# Reading a minibinder interface, edit by edit

The target is an alpha-glucosidase from Pseudomonadota.

Target sequence: MRILGMLKADAASEAGAPPSAELMQRWAEMAAFTPVMRTHEGNRPRENLQIDTDAIVLAHFARMTRIYCSLAPYVRTLSAEAASRGTPVQRPLFLHFEADPQSYAVQDQYLYGPDLLVAPVHAAGATQWSVYLPAGATWTHWWTGMSYSGGERVQVPAPLGSPPVFTRAQSPFTALFEATARL

Starting binder sequence: SEDLIAFYVRVHGLFAYFRAAVNGNPEQIDRFIRRLRRYLEHAKDPTVRELAEFLLREVERRRRRS

Computed backbone of the complex, before any changes:
């Protein structure tokens, strides 16, 4: 069974053209909040950089890599849970918020472990993003520190470099997340 | 394109949960089936729907064999 590999190949084939710098950057922003950071072009983030084309793209990618590496203590706990209990590291919203019916309807956001909500920007030119925050938790916007009650949709700034990410209040990893946000 | 990121987010979460569910006990498998059917009620993208339906058929097939 190679369905995931086929889907990646099919998506690239349907695109038909090299990815834009913006798509590469937005992909890197999502990849920083995944258990194995991969660029759109493969498994080798540093080796797949188009270093000779854009210093801004390189700096953005380097920062996403630092964020990715800084999250290692959190990811180690998720990997241990996956190994012992089979719980996925990246989770659909309904895995933790099933009592909120919106957790089934909002399908372009995911949980990275129990404490991070990630809403990757997937529209060209966007600098703001609408994010649904599930009911049952209080959420902190990663970049601004602004606090939100769950059960609402919020508009946040999301220029390149600031992907929409929210932390769950009362996480034992709050200090790590705050330190990572300053990188 | 932007569609690739959204497609990846939808697909990855479903596969990750499916992998956990097929290795689970019968209650975990039944819970996966119920949740995935509810997810389908909201899925508008035809490719995401086709994937979710495939995962449902595959988990049902494996349950019958165990």
């Amino acid at each position: 069974m190679r369905i995931l590999g086929m889907l990646k190949a099919d998506a690239a084939s349907e695109a038909g053209a090299p990815p834009s710098a913006e798509l590469m950057q937005r992909w890197a922003e999502m990849a920083a909040f995944t258990p194995v950071m991969r660029t759109h072009e493969g498994n080798r983030p540093r080796e797949n950089l188009q270093i000779d084309t854009d210093a801004i793209v390189l700096a953005h990618f380097a920062r996403m890599t630092r964020i990715y590496c800084s999250l290692a203590p959190y990811v180690r706990t998720l990997s241990a849970e996956a190994a012992s209990r089979g719980t996925p590291v990246q989770r659909p919203l309904f895995l933790h918020f099933e009592a909120d019916p919106q957790s089934y309807a909002v399908q372009d956001q995911y949980l990275y472990g129990p404490d991070l909500l990630v809403a990757p920007v997937h529209a060209a030119g966007a600098t703001q993003w609408s994010v649904y925050l599930p009911a049952g938790a209080t959420w902190t916007h990663w970049w601004t520190g602004m606090s939100y009650s769950g059960g609402e949709r919020v508009q946040v700034p999301a220029p390149l470099g600031s992907p929409p990410v929210f932390t769950r209040a009362q996480s034992p990893f709050t200090a790590l997340f705050e330190a990572t946000a300053r990188l | 394109s932007e569609d690739l990121i959204a497609f990846y987010v939808r697909v990855h979460g479903l596969f990750a949960y499916f992998r956990a569910a097929v290795n689970g006990n019968p209650e975990q498998i039944d819970r996966f089936i119920r949740r995935l059917r509810r997810y389908l009620e909201h899925a508008k993208d035809p490719t995401v729907r086709e994937l979710a339906e495939f995962l449902l058929r595959e988990v049902e097939r494996r349950r019958r064999r165990s």

Every structure and every effect on binding described here is a computed prediction, and none has been measured.

## 1. Candidate A6Y

A6Y on the target: probable impairment, and a large one. Binder A6, in helix 1, touches target H122. Tyrosine keeps that contact and reaches target D108 as well. Elsewhere, binder Y39 loses a backbone hydrogen bond with target Q107, and binder E2 comes near the like charge of target E22. These shifts may contribute, but the tyrosine's own contacts do not explain the drop. The starting design remains the reference, the best design so far.

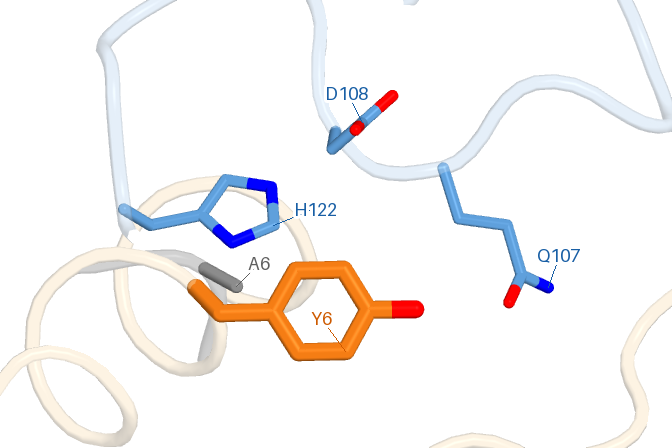
A6Y near target Q107, D108 and H122, with the old side chain in gray, the new one in orange and target residues in blue. Here and below, any dashes link polar atoms that lie close in one sampled model; the text goes by what most predictions agree on, which may be fewer bonds.

## 2. Candidate L4P/Y39F

L4P/Y39F appears, in the prediction, to improve binding to the target. At the start of binder helix 1, where proline is usually tolerated, P4 keeps the leucine's contact with target A11. In helix 2, removing the hydroxyl of Y39 costs a side-chain hydrogen bond to target Q107, but the ring still lies against target F94 and Q107, and the backbone hydrogen bond survives. The hydroxyl therefore seems dispensable, although either edit could account for the gain. Both enter the reference.

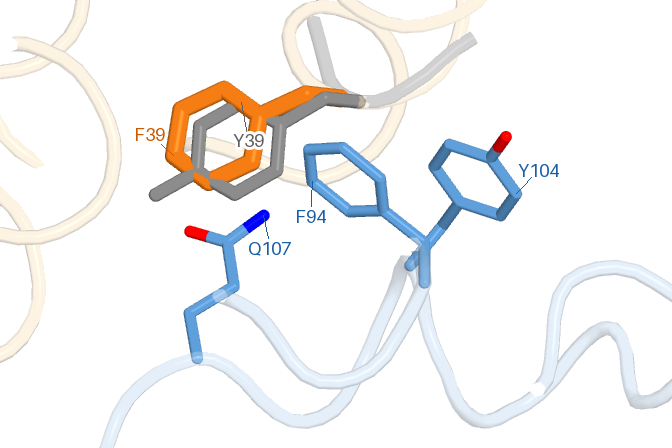
Y39F with target F94, Y104 and Q107.

## 3. Candidate P4A/L51F

Should the binder carry P4A/L51F, its affinity for the target is expected to fall. Alanine at position 4 gives up target A11 and only grazes target E14, W27 and H40. In helix 3, L51 has no steady contact in the reference, whereas F51 reaches target I3 and L7. Added hydrophobic contact is thus no guarantee of a better design. Losing the proline may unsettle the binder's N-terminal end, where D3 leaves target H122, but the two edits cannot be separated. Neither is kept.

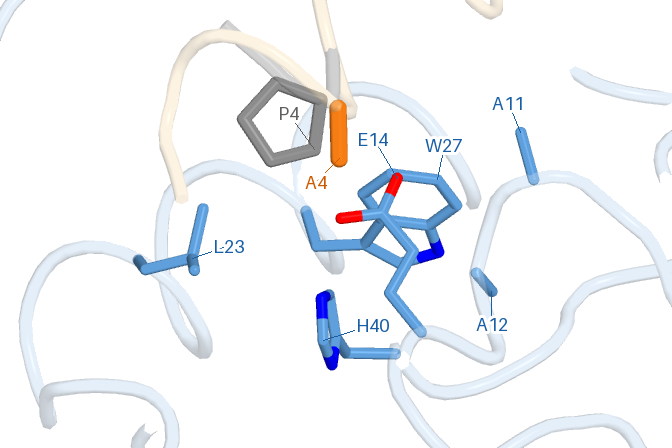
P4A with target A11, A12, E14, L23, W27 and H40.

## 4. Candidate Y8F/Y17M/E50L

The modelled interaction made by the Y8F/Y17M/E50L variant loses strength against the reference. In helix 1, F8 meets target W27 and M30 just as tyrosine does. M17 retains target F94 and L95 and adds P92, while position 50 in helix 3 has no steady partner before or after. In helix 2, binder F39 loses target F94. A flexible methionine may support this hydrophobic patch less well than a ring, though that is only an inference from a triple edit. The reference stands.

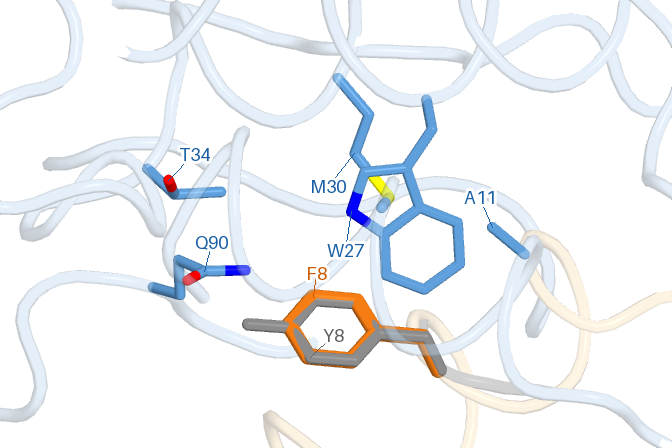
Y8F with target A11, W27, M30, T34 and Q90.

## 5. Candidate V9N/R34K

The binder is changed by V9N/R34K. What follows for predicted binding is a large impairment. Binder V9, in helix 1, nestles among target D108, Q109, Y110 and P120. Asparagine forms a hydrogen bond to the backbone of target D108 but loses Q109 and Y110. In helix 2, K34 fails to keep the arginine's salt bridge with target E98, despite having the same charge.

Burying a polar amide means stripping away its water, and a new hydrogen bond may not repay that cost. This is a plausible cause, but the lost salt bridge could also matter. Both edits are dropped.

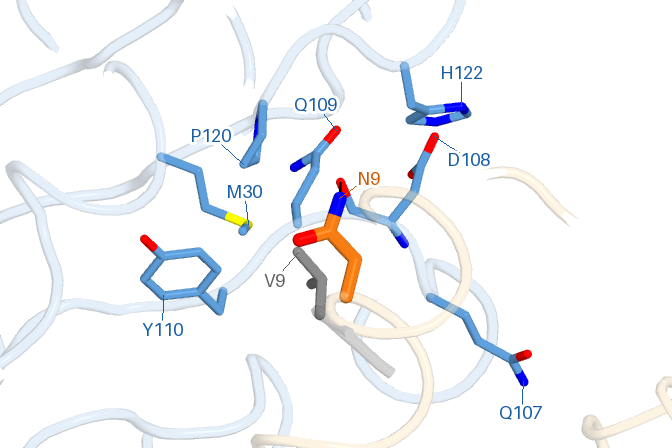
V9N with target M30, Q107, D108, Q109, Y110, P120 and H122.

## 6. Candidate A6H/T47L/E50V

With A6H/T47L/E50V in place, the binder is predicted to bind the target as before. Histidine at position 6 touches target H122, as alanine does, so there seems to be room for a ring here. Positions 47 and 50 in helix 3 make no steady target contact in either form, which may be why making them hydrophobic brings nothing evident. The reference is unchanged.

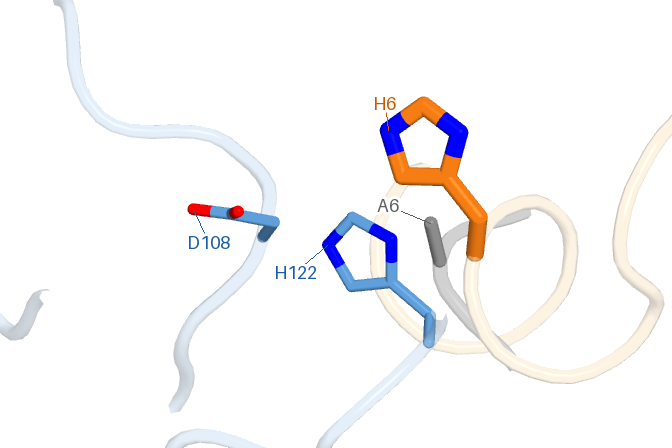
A6H with target D108 and H122.

## 7. Candidate G13T

G13T on the target: probable improvement. Glycine in the middle of binder helix 1 only brushes target P92. Threonine lies against target R91 and P92 and forms a hydrogen bond to target Q90, while binder H12 gives up its own bond to that glutamine. Farther along the helix, binder Y17 gains target P92 and binder A20 gains target T87.

This is a single edit, so the credit belongs to it. Threonine probably fills a gap against the target loop, offering both a methyl group for packing and a hydroxyl for hydrogen bonding. G13T joins the reference.

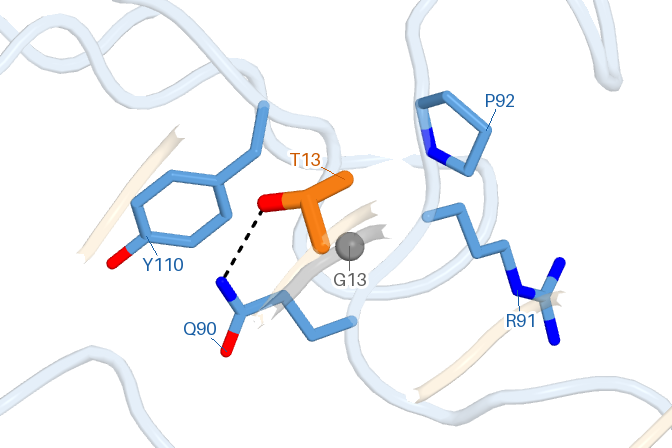
G13T with target Q90, R91, P92 and Y110.

## 8. Candidate F39M/H42N/E50K

F39M/H42N/E50K appears to have no effect on computed binding to the target. In helix 2, M39 keeps target F94 and exchanges Q107 for Y104, and N42 preserves the histidine's contacts with target Y104 and A105. Binder E50 forms a salt bridge with target R2 in the current reference, and reversing its charge removes it. Unless the effects cancel, neither that bridge nor the two rings are essential. The edits are not carried forward.

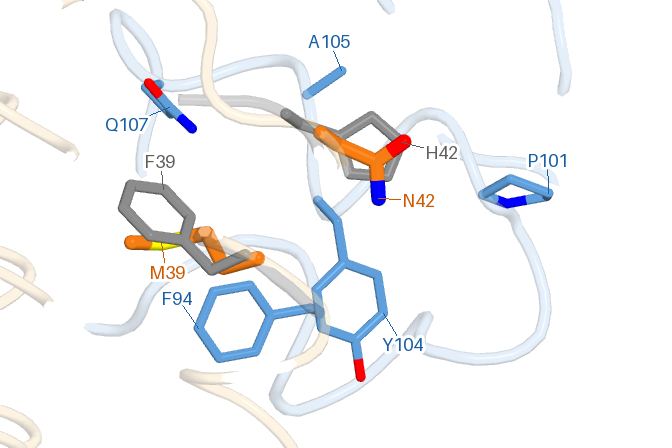
F39M and H42N with target F94, P101, Y104, A105 and Q107.

## 9. Candidate R38E

Should the binder carry R38E, its predicted affinity for the target will hold steady. Binder R38, in helix 2, rests against target Y104 and donates a hydrogen bond to the backbone of target E98. Glutamate loses the bond but still meets Y104, perhaps through the nonpolar stem of its side chain. Positive charge does not seem to be required here. The reference keeps R38.

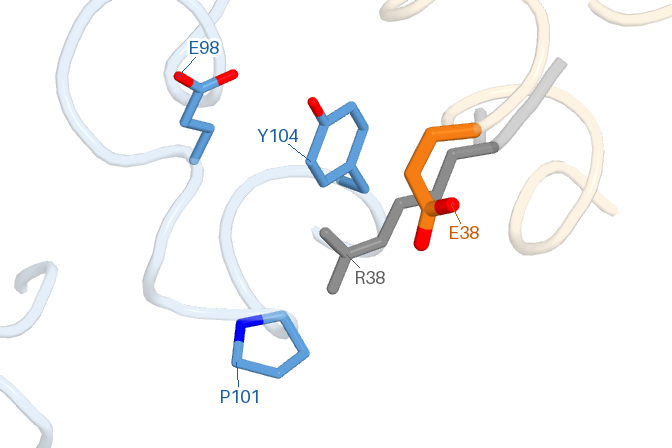
R38E with target E98, P101 and Y104.

## 10. Candidate F39I

The interaction made by the F39I variant is predicted to keep the strength of the reference. Isoleucine holds target F94 but lets go of target Q107, which binder V48 now touches. Binder R34 and R38 also lose their polar links to target E98, at no net cost. Together with the methionine variant, this suggests that several hydrophobic side chains can serve at position 39, all of them reaching target F94. The reference retains F39.

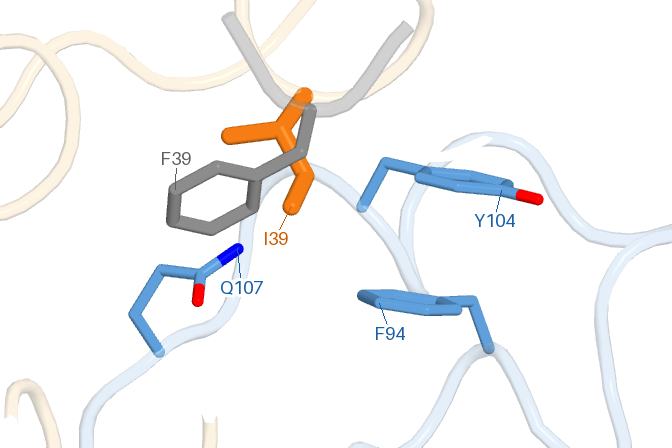
F39I with target F94, Y104 and Q107.

## 11. Candidate F54H

The binder is changed by F54H. What follows for modelled binding is no net effect. Binder F54, in helix 3, touches target I3, and histidine does the same. A smaller, more polar ring apparently suffices for this contact near the target's N-terminus. The edit is not kept.

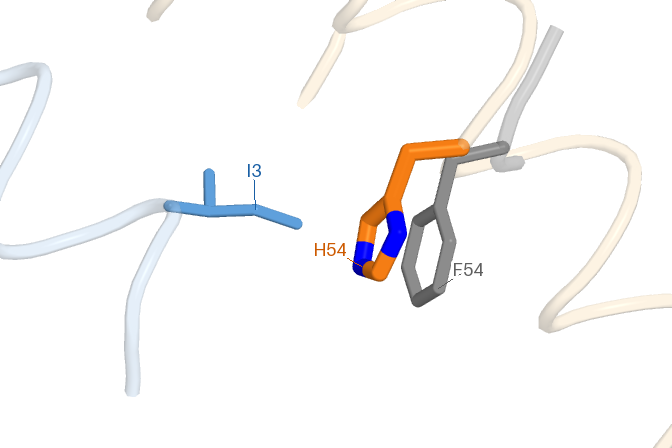
F54H with target I3.

## 12. Candidate D3A/A16M/A43E

With D3A/A16M/A43E in place, the binder is expected to bind the target more loosely. In the binder's N-terminal loop, A3 keeps the aspartate's contact with target H122. In helix 1, M16 only skims target P88 and Q90, like the alanine before it. E43, in the loop after helix 2, makes fuller contact with target Q107. Elsewhere, binder P4 loses target L23 and binder R38 loses its backbone bond to target E98. No clear cause emerges from these contacts, and the reference stands.

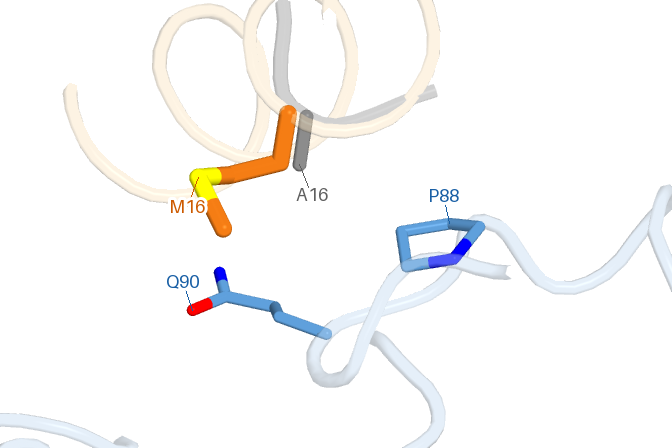
A16M with target P88 and Q90.

## 13. Candidate D3S/A6Y/R35L

D3S/A6Y/R35L on the target: probable improvement. Binder S3 stays against target H122, and Y6 extends from H122 to target Q107 and D108. In helix 2, R35 touches target F94 and Y104 and forms a salt bridge with E98. Leucine gives up that bridge and Y104, settling against target F94, L95 and E98. Nearby, binder L14 gains target F94, and binder R31 bonds to the backbone of target L95.

Leucine plausibly suits the hydrophobic F94 and L95 patch better than arginine, but no edit is isolated here. A6Y alone is strongly unfavorable in the starting design, so either its effect depends on its surroundings or its partners outweigh it. All three edits enter the reference.

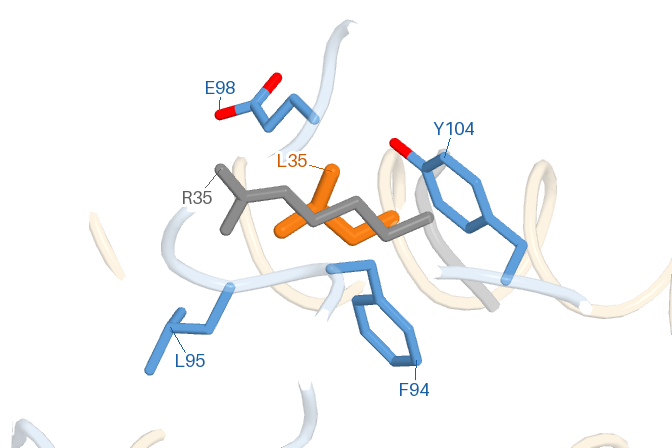
R35L with target F94, L95, E98 and Y104.

## 14. Candidate R38N

R38N appears to impair predicted binding to the target severely. Asparagine touches target Y104 and forms a hydrogen bond to it, but loses the arginine's bond to the backbone of target E98. Binder L14 and L36 both lose target F94, and binder P4 loses target H40.

Glutamate also gives up the E98 bond, without penalty in an earlier reference, so that loss is an incomplete explanation. Asparagine is shorter and less favorable in helices than either residue, and it may disturb how helix 2 sits. The reference keeps R38.

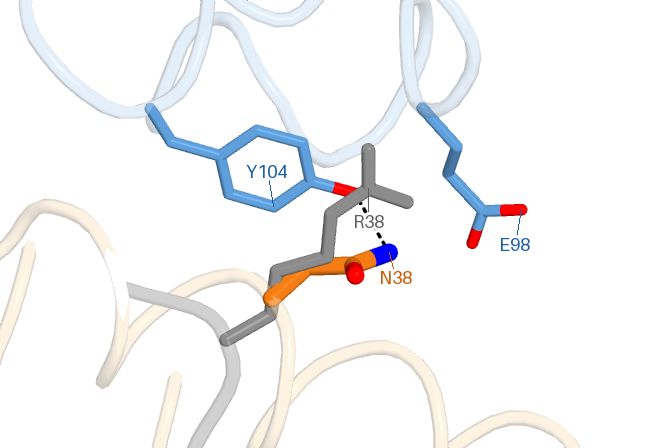
R38N with target E98 and Y104.

## 15. Candidate T13R/Y17I/F54M

Should the binder carry T13R/Y17I/F54M, its computed affinity for the target will fall. R13 keeps target P92 but abandons Q90 and R91, reaching instead for hydrogen bonds with target Q107 and the backbone of V106. I17 retains target P92 and L95 but loses P88 and F94, and M54 slips off target I3. Binder L14 and L36 also leave target F94. The new polar bonds may not make up for the thinner hydrophobic packing, though the blame cannot be divided among the edits. None is kept.

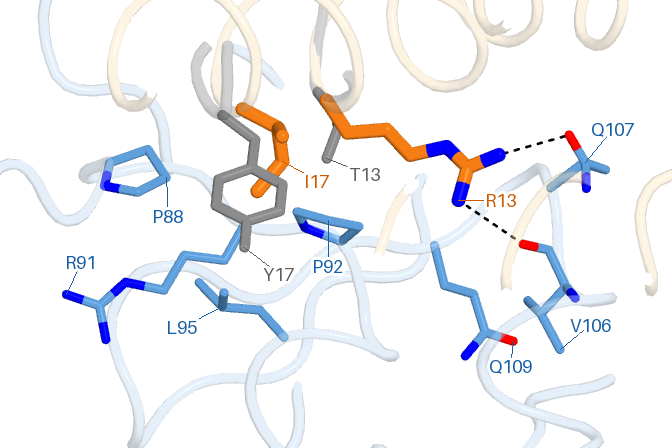
T13R and Y17I with target P88, R91, P92, L95, V106, Q107 and Q109.

## 16. Candidate H12E/R62V

The modelled interaction made by the H12E/R62V variant keeps the strength of the reference. With T13 bonded to target Q90, binder position 12 makes only glancing contact there, whether as histidine or glutamate. Position 62, late in helix 3, has no steady partner either way. Both seem marginal to this interface, and the reference is unchanged.

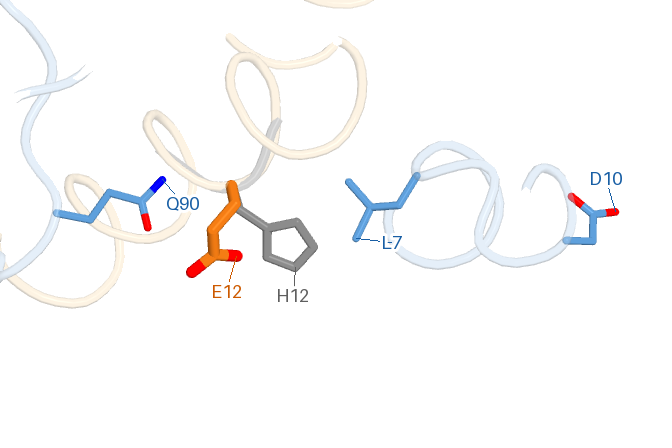
H12E with target L7, D10 and Q90.

## 17. Candidate V48I

The binder is changed by V48I. What follows for expected binding is no net effect. The extra carbon turns a faint contact between helix 3 and target Q107 into a steady one. Binder Q28 gains a bond to the backbone of target R85, while binder L14 loses target F94. These changes may be minor or may offset each other. The reference keeps V48.

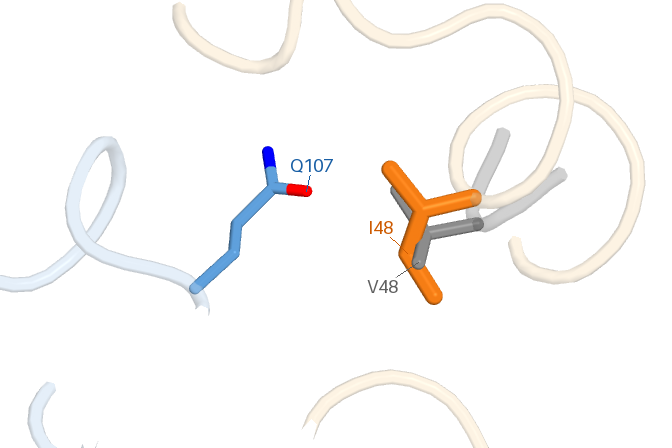
V48I with target Q107.

## 18. Candidate F15A/R19E

With F15A/R19E in place, the binder is predicted to bind the target as before. Shortening F15 in helix 1 removes its contact with target L7, and position 19 has no steady partner with either charge. Binder T47 loses target M6, while binder S3 gains a bond to the backbone of target H122. That a whole ring can go suggests the target's N-terminal helix contributes little at this spot. Neither edit is kept.

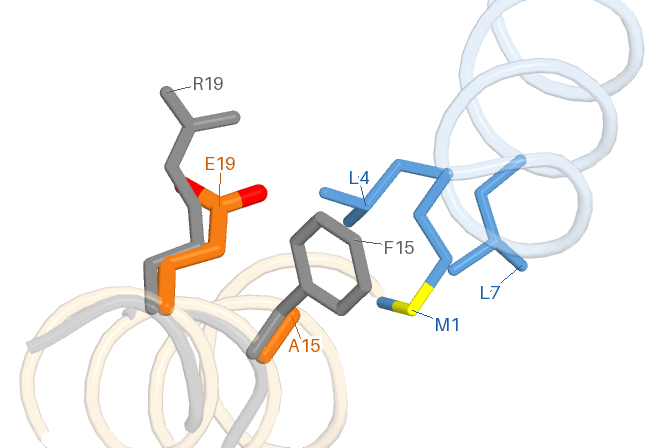
F15A and R19E with target M1, L4 and L7.

## The resulting design

The best design is candidate 13, which carries D3S/L4P/A6Y/G13T/R35L/Y39F relative to the start. It is predicted to bind far better than the starting design, and its interface is modelled with confidence.

Final binder sequence: SESPIYFYVRVHTLFAYFRAAVNGNPEQIDRFIRLLRRFLEHAKDPTVRELAEFLLREVERRRRRS

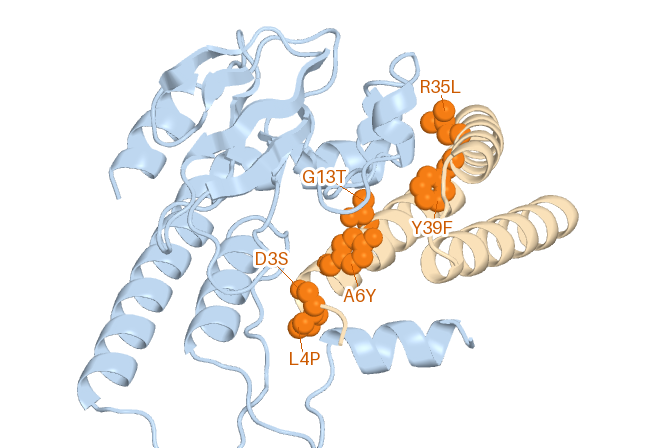
The whole final complex, with the target in pale blue, the binder in pale orange and side chains that differ from the start as orange spheres.

## What this target wants from a binder

The predictions favor close, largely nonpolar packing along binder helix 1. Binder I5 and Y8 cover target W27 and its neighbors, and a compact hydrophobic V9 fits among target D108, Q109, Y110 and P120. Proline at position 4 is favored, though it is never changed alone. The clearest single gain is threonine at position 13, a small side chain that bonds to target Q90 and fills the space beside R91 and P92.

They also favor hydrophobic cover for target F94 and L95, supplied by binder L14, Y17, L35, L36 and F39. Position 39 accepts phenylalanine, methionine or isoleucine. Tyrosine is the safer choice at 17, since both replacements occur in candidates predicted to be weaker. Beside target Y104, position 38 does best with arginine, or with glutamate in the one setting tried.

The predictions argue against asparagine at binder position 38 and, less cleanly, against asparagine at 9 or arginine at 13. Each makes a new hydrogen bond while packing is lost. Tyrosine at 6 is supported only in the company of the other final edits. Binder positions 12, 15, 19, 47, 48, 50 and 62 tolerate substitution without predicted gain, so the design is best built around the fit of helices 1 and 2 to the target's Q90 to L95 and Y104 to Y110 stretches.